Student: The target is the biotin carboxyl carrier protein of acetyl-CoA carboxylase from Verrucomicrobiota.

Target sequence: MKKNGLSVFEIEKEGFRLKIQRAVPDQTTASAPPAAPSSPKAAAIAAEPTRTPREAAETKPLLKDIVSPMVGTFYRAGSPEAGPFVDVGKTVNEDSVVCIIEAMKVMNEIKAETNGVIAEVVAENGKPVQFGQVLFRVR

Starting minibinder: DKELIKKYAEEIAEIVMERFREAIKRGDVETAEKIHLFAHRVFTELVEKAGDEELMRKLNKIYNYIGYSILKLKRKLAQ

Modelled complex:
């Protein structure tokens, strides 16, 4: 009979049915078991393949990524008339604004949160981006 | 009807935050990311239906907080 005290959580994915579940008075172990198979691939796996002869050890840094903290629409400038906040070759610090992500009709200024020089602009102006999507690469 | 939507939006936001805090507390990035996607979808719909600027700003702040918190947790776990 373990059908679904848990359907409350899955129904929340649709939004509207949540209101009905709010009225549930029982607290039947509503702590839904999270999906079990979380096997985070450790970064160690990335270090395992020695077959990739990527250069001398000291000067072969992987680029750092600036990723989107949210789903939304990517814009390189605060207005269509303004120049982009950053471009390839621009030096940024942790507090530098690098782009705008529009979410829920709010323009959100996105900070680099790293130091370095912009090596690549990966996202395209005016295009949607997902959470965790790479926006820029920084060296 | 819009008042009702705003009331439920606030209750939904409280549930989202409680579940998110639990996921962050246990380091459960996968669950936290699912909550973030849920918040995006649901908050966007609630803002559209309610048409209320105060609610829009409130839900956006929560959504941003969740997103940045997940990135901080992932960065911390990756060292």
């Amino acid at each position: 009979m373990k059908k679904n005290g848990l359907s409350v959580f899955e129904i929340e994915k649709e939004g509207f049915r949540l209101k009905i579940q709010r009225a549930v008075p029982d607290q039947t172990t509503a702590s839904a078991p999270p999906a079990a198979p979380s096997s985070p691939k450790a970064a160690a796996i990335a270090a395992e393949p020695t077959r990739t002869p990527r250069e001398a050890a000291e000067t072969k840094p992987l680029l750092k990524d600036i990723v989107s903290p949210m789903v939304g629409t990517f814009y390189r400038a605060g207005s269509p008339e303004a120049g982009p906040f950053v471009d390839v070759g621009k030096t940024v610090n942790e507090d530098s604004v690098v782009c705008i992500i529009e979410a829920m009709k709010v323009m959100n200024e996105i900070k680099a949160e790293t130091n370095g020089v912009i090596a690549e602009v990966v996202a395209e102006n005016g295009k949607p981006v997902q959470f965790g999507q790479v926006l820029f690469r920084v060296r | 009807d819009k008042e009702l939507i705003k009331k439920y939006a606030e209750e939904i936001a409280e549930i989202v935050m409680e579940r998110f805090r639990e996921a962050i507390k246990r380091g459960d990035v996968e669950t936290a990311e699912k909550i973030h996607l849920f918040a995006h979808r649901v908050f966007t719909e609630l803002v559209e239906k309610a048409g209320d600027e105060e609610l829009m700003r409130k839900l956006n702040k929560i959504y941003n907080y969740i997103g940045y918190s997940i990135l901080k947790l992932k960065r911390k776990l990756a060292q």

Tutor: Every structure and outcome here is a computer prediction, with nothing measured in a lab.

Student: What do p.His36Tyr and p.Phe43Tyr do to the binder?

Tutor: The mutant is predicted to bind more weakly. Tyr36 keeps histidine's contact with target Phe131 and adds a hydrogen bond to the target's Val71 backbone, while position 43 still grazes target Met104. However, the binder moves, and its Asn64 loses a hydrogen bond to target Asn108, possibly offsetting the gain. The starting sequence remains the working design.

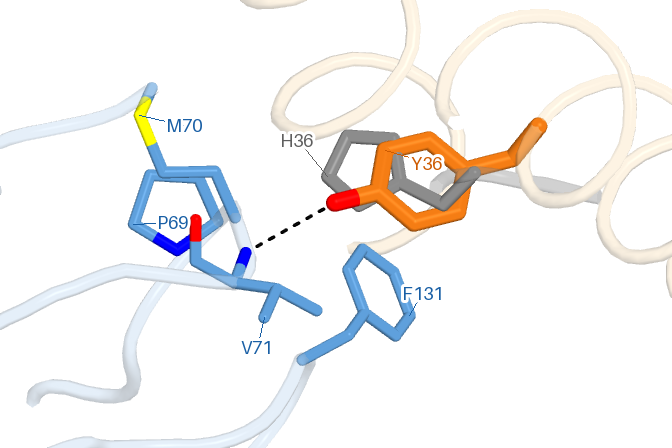
p.His36Tyr near target Pro69, Val71 and Phe131, with the old side chain gray, the new one orange and target residues blue. Here and below, any dashes link polar atoms that lie close in one sampled model; the discussion ignores those that don't recur across predictions.

Student: How about p.Phe38Glu, p.Phe43Ile, p.Glu45Arg and p.Lys49Phe?

Tutor: Weaker binding is predicted, so these are dropped. In helix 2, Ile43 gains contact with target Met104, but Phe38's ring, which lay against target Glu12, becomes an acid that only brushes target Phe9. Arg45 and Phe49 hardly reach target Arg22. Losing the ring may be the cost.

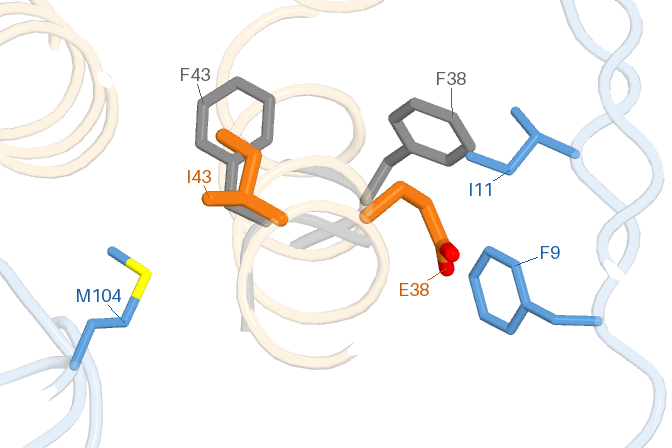
p.Phe38Glu and p.Phe43Ile near target Phe9, Ile11 and Met104, with the old binder overlaid on the new pose.

Student: And p.Leu46Phe with p.Asn64His?

Tutor: This pair is predicted to bind more tightly and becomes the working design. His64, in helix 3, keeps asparagine's hydrogen bond to target Asn108 and also rests against target Met70. A polar ring can do both jobs, which may explain the gain, although Phe46 could help indirectly without touching the target.

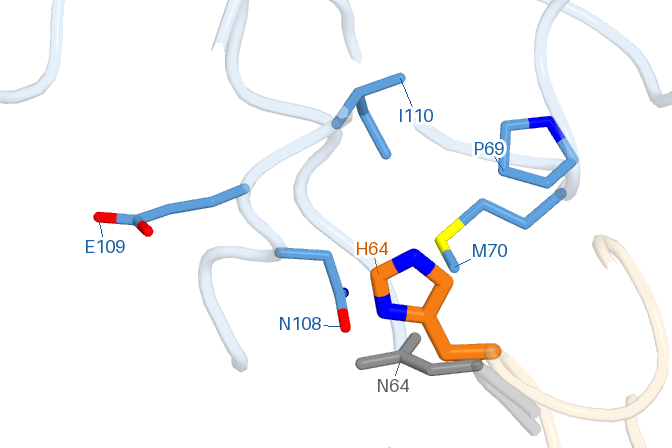
p.Asn64His near target Pro69, Met70 and Asn108.

Student: What follows from p.Ile15Ala, p.Glu33Lys and p.Tyr68Ile?

Tutor: The prediction is tighter binding, and all three carry forward. Lys33 makes fuller contact with target Phe131 than glutamate did. Ile68 stays against target Pro69 but gives up tyrosine's contact with target Glu113 and its hydrogen bond to the target's Lys111 backbone. Position 15 makes no lasting contact either way. Perhaps smaller side chains let the binder settle differently.

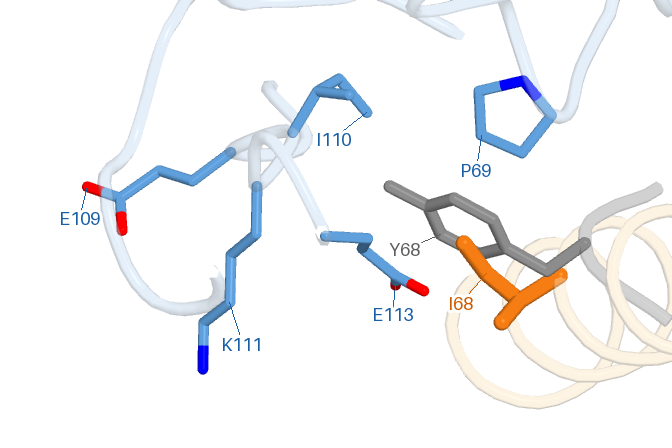
p.Tyr68Ile near target Pro69, Lys111 and Glu113.

Student: What about p.Glu45Ala, p.Glu48Asp, p.Arg57Tyr and p.Lys72Arg?

Tutor: Together they are predicted to bind more tightly, giving a new working design. Asp48 forms a salt bridge with target Lys105, Tyr57 lies against target Val106, and Arg72 bridges to target Glu113, which lysine only skimmed. Ala45 stays clear of the target. Paired charges and added nonpolar contact could each contribute.

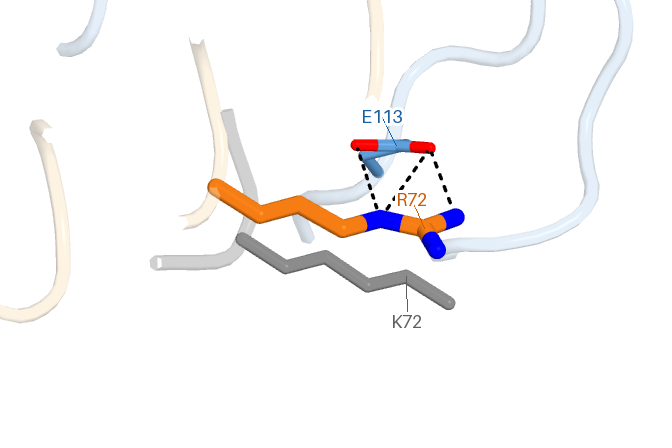
p.Lys72Arg beside target Glu113.

Student: Suppose we add p.Leu4Val, p.Lys34Trp and p.Ile70Val?

Tutor: That mutant is predicted to bind more weakly and is set aside. Trp34 reaches target Ile20, Gln21 and Arg22, where lysine made no lasting contact. Val70 still meets target Phe131, and Val4 is off the interface. The contacts don't explain the decline.

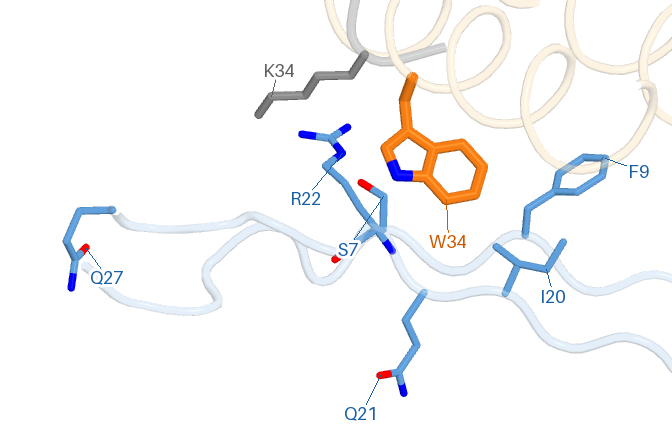
p.Lys34Trp near target Ile20, Gln21 and Arg22.

Student: And p.Glu11Gly, p.Ala15Gly and p.Ile68Val?

Tutor: Predicted binding is about the same, so the working design stays. Gly15 loses the contact alanine had acquired with target Phe9, position 11 remains out of reach, and Val68 still covers target Pro69. A smaller branched side chain appears adequate there.

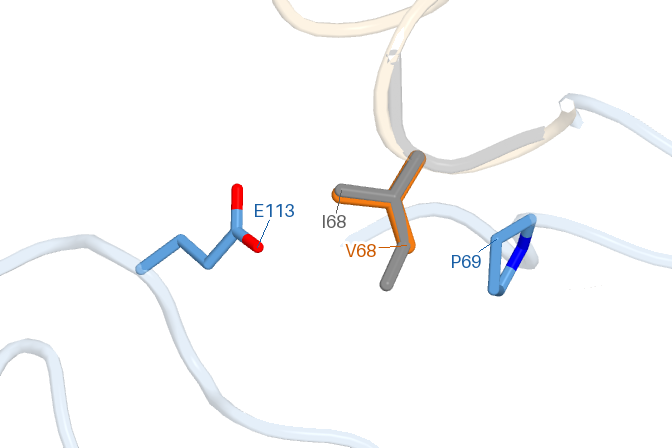
p.Ile68Val near target Pro69 and Glu113, with the old binder overlaid on the new pose.

Student: How do p.Val42Ile, p.Tyr57Arg, p.Ile70Ala and p.Leu71Tyr fare?

Tutor: They are predicted to bind far more weakly and are discarded. The complex is too uncertain to describe new contacts. Previously, Val42 grazed target Ile20, Tyr57 met target Val106, Ile70 met target Phe131, and Leu71 nestled among target Val67, Pro69 and Phe131. Shrinking one side chain while enlarging its neighbour may spoil the fit at that nonpolar patch.

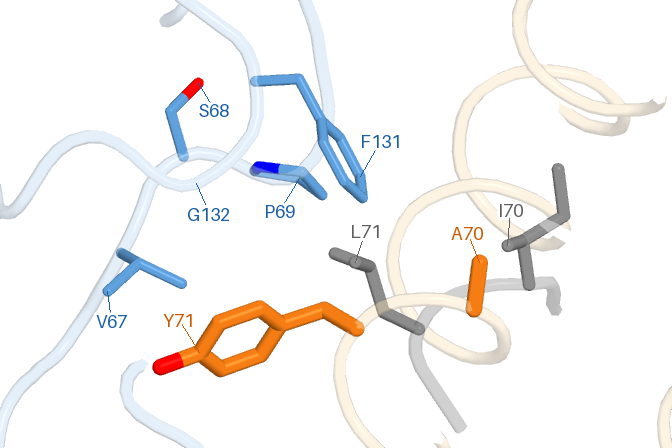
p.Leu71Tyr and p.Ile70Ala near target Val67, Pro69 and Phe131.

Student: What of p.Asp48Asn, p.Tyr57Phe and p.Leu59Glu?

Tutor: The mutant is predicted to bind more weakly and isn't kept. Neutral Asn48 cannot maintain the salt bridge to target Lys105, while Phe57 preserves the contact with target Val106. Glu59 brushes target Met104 as leucine did, but puts a charge beside a nonpolar group. Either change in charge could hurt.

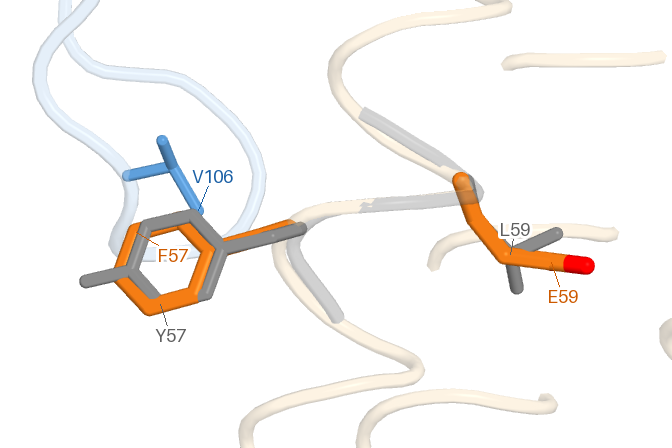
p.Tyr57Phe and p.Leu59Glu with target Val106, the old binder overlaid on the new pose.

Student: Now p.Arg19Asn, p.Leu71Gln and p.Arg75Pro?

Tutor: Much weaker binding is predicted, so none is adopted. Gln71 keeps leucine's neighbours and hydrogen-bonds to the target's Ser68 backbone, but brings a polar amide onto a greasy patch. Pro75 loses the salt bridge to target Glu113 and may disrupt helix 3. Removing Arg19's charge from near target Lys2 apparently cannot compensate.

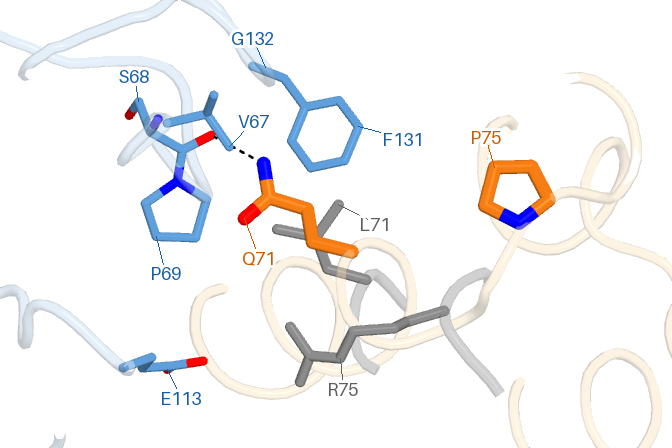
p.Leu71Gln and p.Arg75Pro near target Val67, Ser68, Pro69, Glu113 and Phe131.

Student: What happens with p.Ala45Glu, p.His64Asn, p.Ile68Asn and p.Arg72Lys?

Tutor: This set is predicted to bind far more weakly and is dropped. Asn64 retains target Met70 but loses histidine's contact with target Pro69, and polar Asn68 replaces isoleucine against that proline. Lys72 lacks the bridge to target Glu113, despite keeping the charge, and Glu45 reaches nothing. Poorer nonpolar cover and the missing bridge are plausible causes.

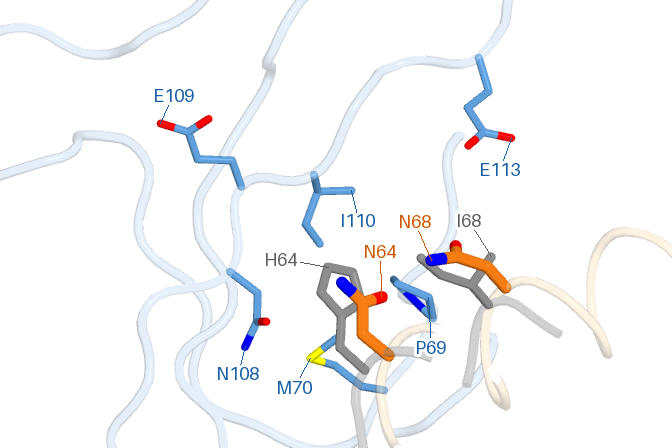
p.His64Asn and p.Ile68Asn near target Pro69, Met70 and Asn108.

Student: And p.Leu37Val, p.Phe38Thr and p.Leu71Ala?

Tutor: Predicted binding is much weaker, leaving the working design unchanged. Ala71 is too short to reach target Val67, Pro69 or Phe131. Thr38 loses the ring's contact with target Phe9 and merely skims target Phe16, while position 37 stays clear. Stripping hydrophobic bulk from two separate patches probably accounts for it.

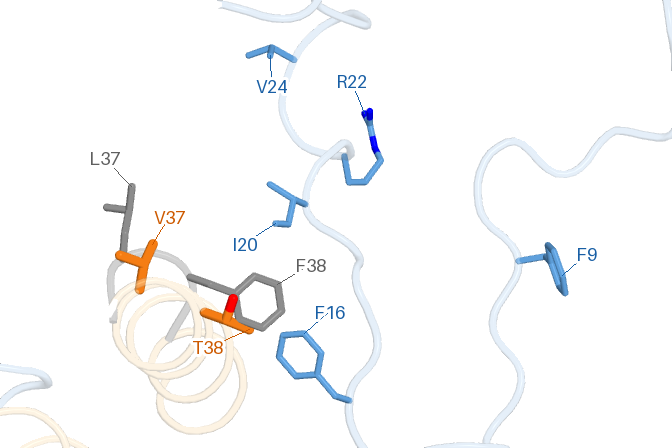
p.Phe38Thr and p.Leu37Val near target Phe9, Phe16 and Ile20.

Student: What do p.Asp1Ser, p.Tyr8Leu and p.Lys34Arg bring?

Tutor: The mutant is predicted to bind more tightly and becomes the working design. None of these positions had a lasting contact, and now only Arg34 lightly touches target Glu14, Gly15 and Phe16. The arrangement changes, though: binder Glu11 gains a salt bridge with target Arg22, and binder Ile35 meets target Phe16. The benefit may be indirect.

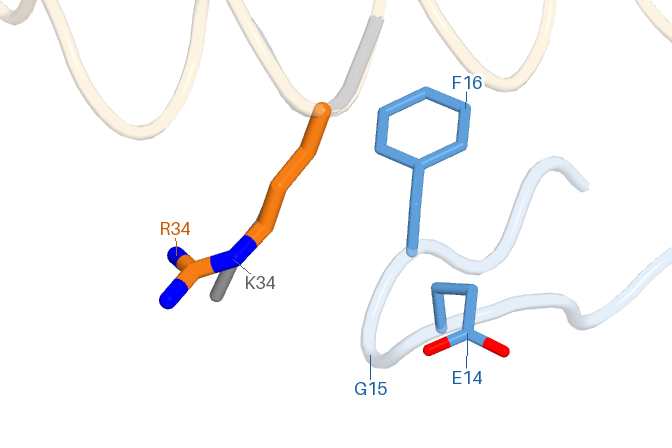
p.Lys34Arg near target Glu14, Gly15 and Phe16, with the old binder overlaid on the new pose.

Student: How about p.Phe38Asp, p.Arg41Met and p.Leu59Ile?

Tutor: They are predicted to bind more weakly and are not retained. Phe38 lay against target Ile11, Phe16 and Leu18, all poor partners for aspartate, which contacts none of them. Met41 removes a like charge near target Lys13, and Ile59 loses a faint touch on target Met104. Binder Glu11 also swaps target Arg22 for Lys13. The missing ring is a likely cause.

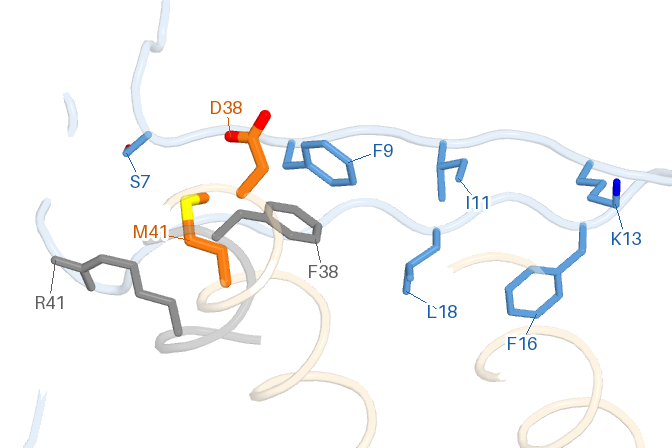
p.Phe38Asp and p.Arg41Met near target Ile11, Lys13, Phe16 and Leu18.

Student: And p.His64Trp with p.Leu71Arg?

Tutor: The pair is predicted to bind far more weakly, so the working design stands. Arg71 gains a salt bridge to target Glu113 and a hydrogen bond to the target's Val67 backbone, but abandons target Pro69 and Phe131. Trp64 keeps target Met70 yet also loses Pro69. The polar gains seem a poor trade for that nonpolar contact.

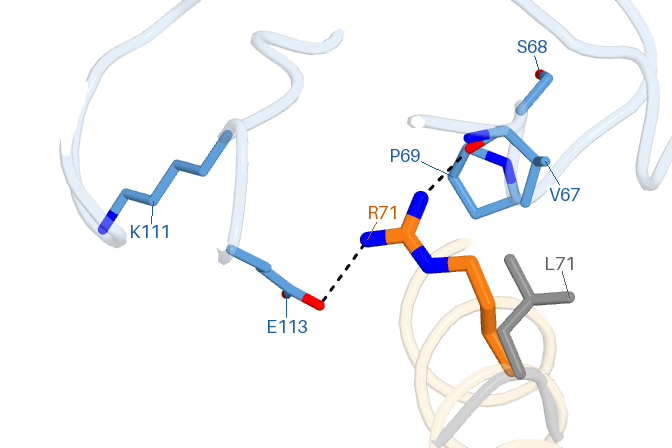
p.Leu71Arg near target Val67, Pro69 and Glu113, with the old binder overlaid on the new pose.

Student: What about p.Arg19Lys, p.Ala39Ile and p.Leu71Lys?

Tutor: Far weaker binding is predicted, and these are dropped too. Lys71 makes the same trade as arginine, and binder Glu11 loses its bridge to target Arg22. Positions 19 and 39 only graze target Phe16 and Met104, respectively. Every Leu71 replacement so far accompanies a large predicted loss, suggesting leucine's size and hydrophobicity matter, though none was tried alone.

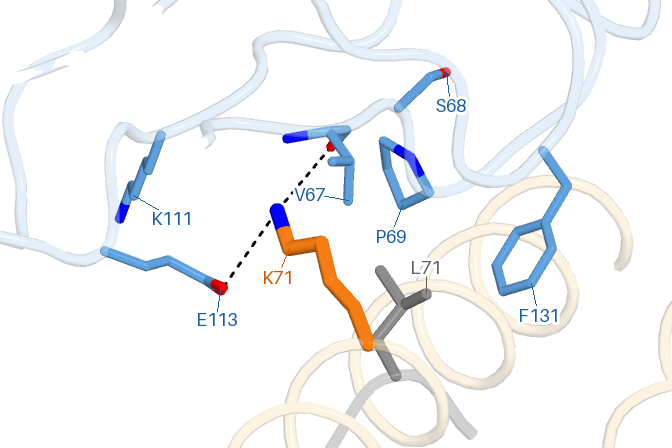
p.Leu71Lys near target Val67, Pro69, Glu113 and Phe131.

Student: Then p.Asn60His, p.Tyr63Phe and p.His64Asn?

Tutor: This mutant is predicted to bind much more weakly, with no reliable placement, and is discarded. Asn60 had hydrogen-bonded to target Asn108 and the target's Ala103 backbone, Tyr63 to the target's Val71 backbone, and His64 covered target Pro69 and Met70. Phenylalanine lacks the hydroxyl, and histidine changes asparagine's geometry, so this network may be disrupted.

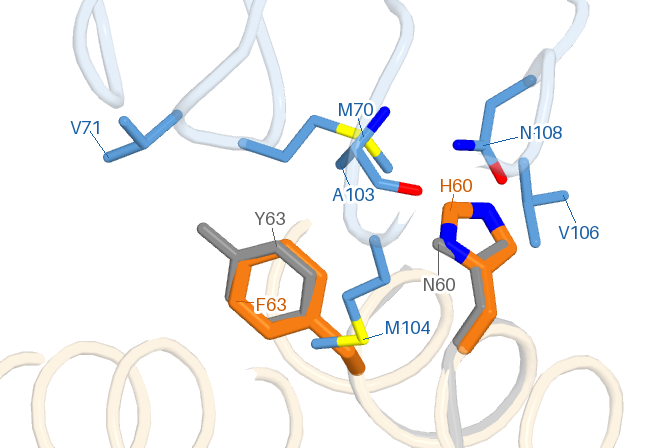
p.Asn60His and p.Tyr63Phe near target Val71, Ala103 and Asn108, with the mutant overlaid on the earlier pose.

Student: How do p.Lys7Arg, p.Ile35Leu and p.Val42Ala compare?

Tutor: Predicted binding is essentially unchanged, and we keep the working design. Arg7 loses a slight touch on target Arg22, Leu35 leaves target Phe16, and Ala42 leaves target Ile11. Binder Glu11's salt bridge goes as well. These contacts seem dispensable, which cautions against crediting them for the earlier gain.

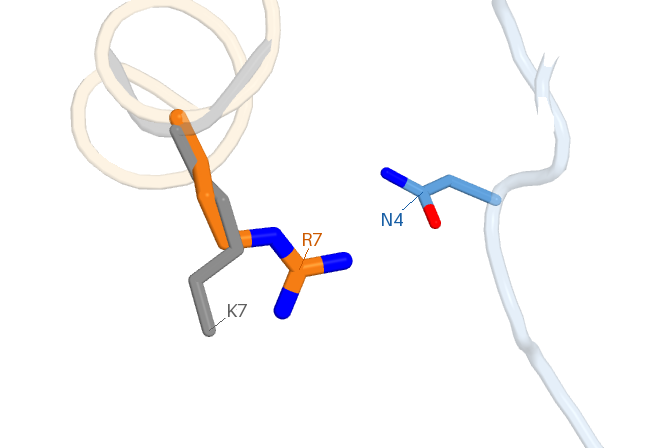
p.Lys7Arg near target Asn4, with the old binder overlaid on the new pose.

Student: And p.Asp48Glu with p.Asn60Gln?

Tutor: They are predicted to bind more weakly and are left out. Gln60 keeps the hydrogen bond to target Asn108 but loses the one to the target's Ala103 backbone, along with contact to target Met104. Glu48 loses only a faint touch on target Lys105. Glutamine's extra carbon may misplace the amide.

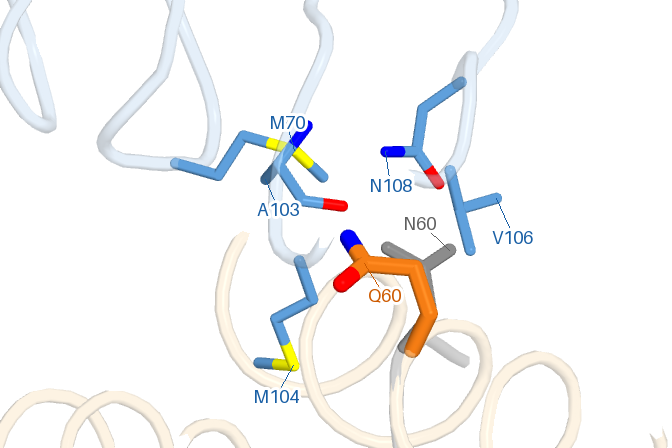
p.Asn60Gln near target Ala103, Met104, Val106 and Asn108.

Student: Which design is best overall?

Tutor: The working design that last gained p.Asp1Ser, p.Tyr8Leu and p.Lys34Arg. It is predicted to bind far more tightly than the start, with a confidently modelled interface.

Final sequence: SKELIKKLAEEIAEAVMERFREAIKRGDVETAKRIHLFAHRVFTAFVDKAGDEELMYKLNKIYHYIGISILRLKRKLAQ

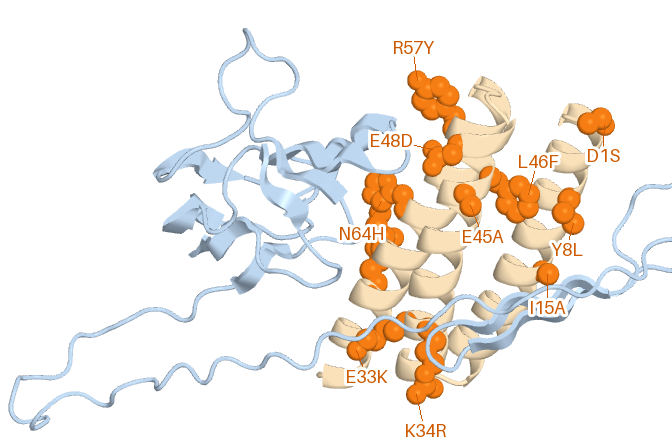
The final complex, with the target pale blue, the binder pale orange and side chains that differ from the start as orange spheres.

Student: What does this target want from a binder?

Tutor: Edits always came in groups, so individual roles are inferred, but the predictions favor an interface carried mainly by helix 3. That means Leu71 against target Val67, Pro69 and Phe131, with Ile70 alongside. His64 and a branched nonpolar residue at 68 cover target Pro69. Asn60's short amide and Tyr63's hydroxyl bond to the target backbone, an aromatic at 57 meets target Val106, and Arg72 and Arg75 pair with target Glu113. In helix 2, Phe38 suits the target's hydrophobic Ile11, Phe16 and Leu18.

The predictions argue against small, polar or charged residues at 38 and 71, tyrosine at 71, and larger side chains at 60. They also warn against giving up nonpolar contact just to add a hydrogen bond or salt bridge.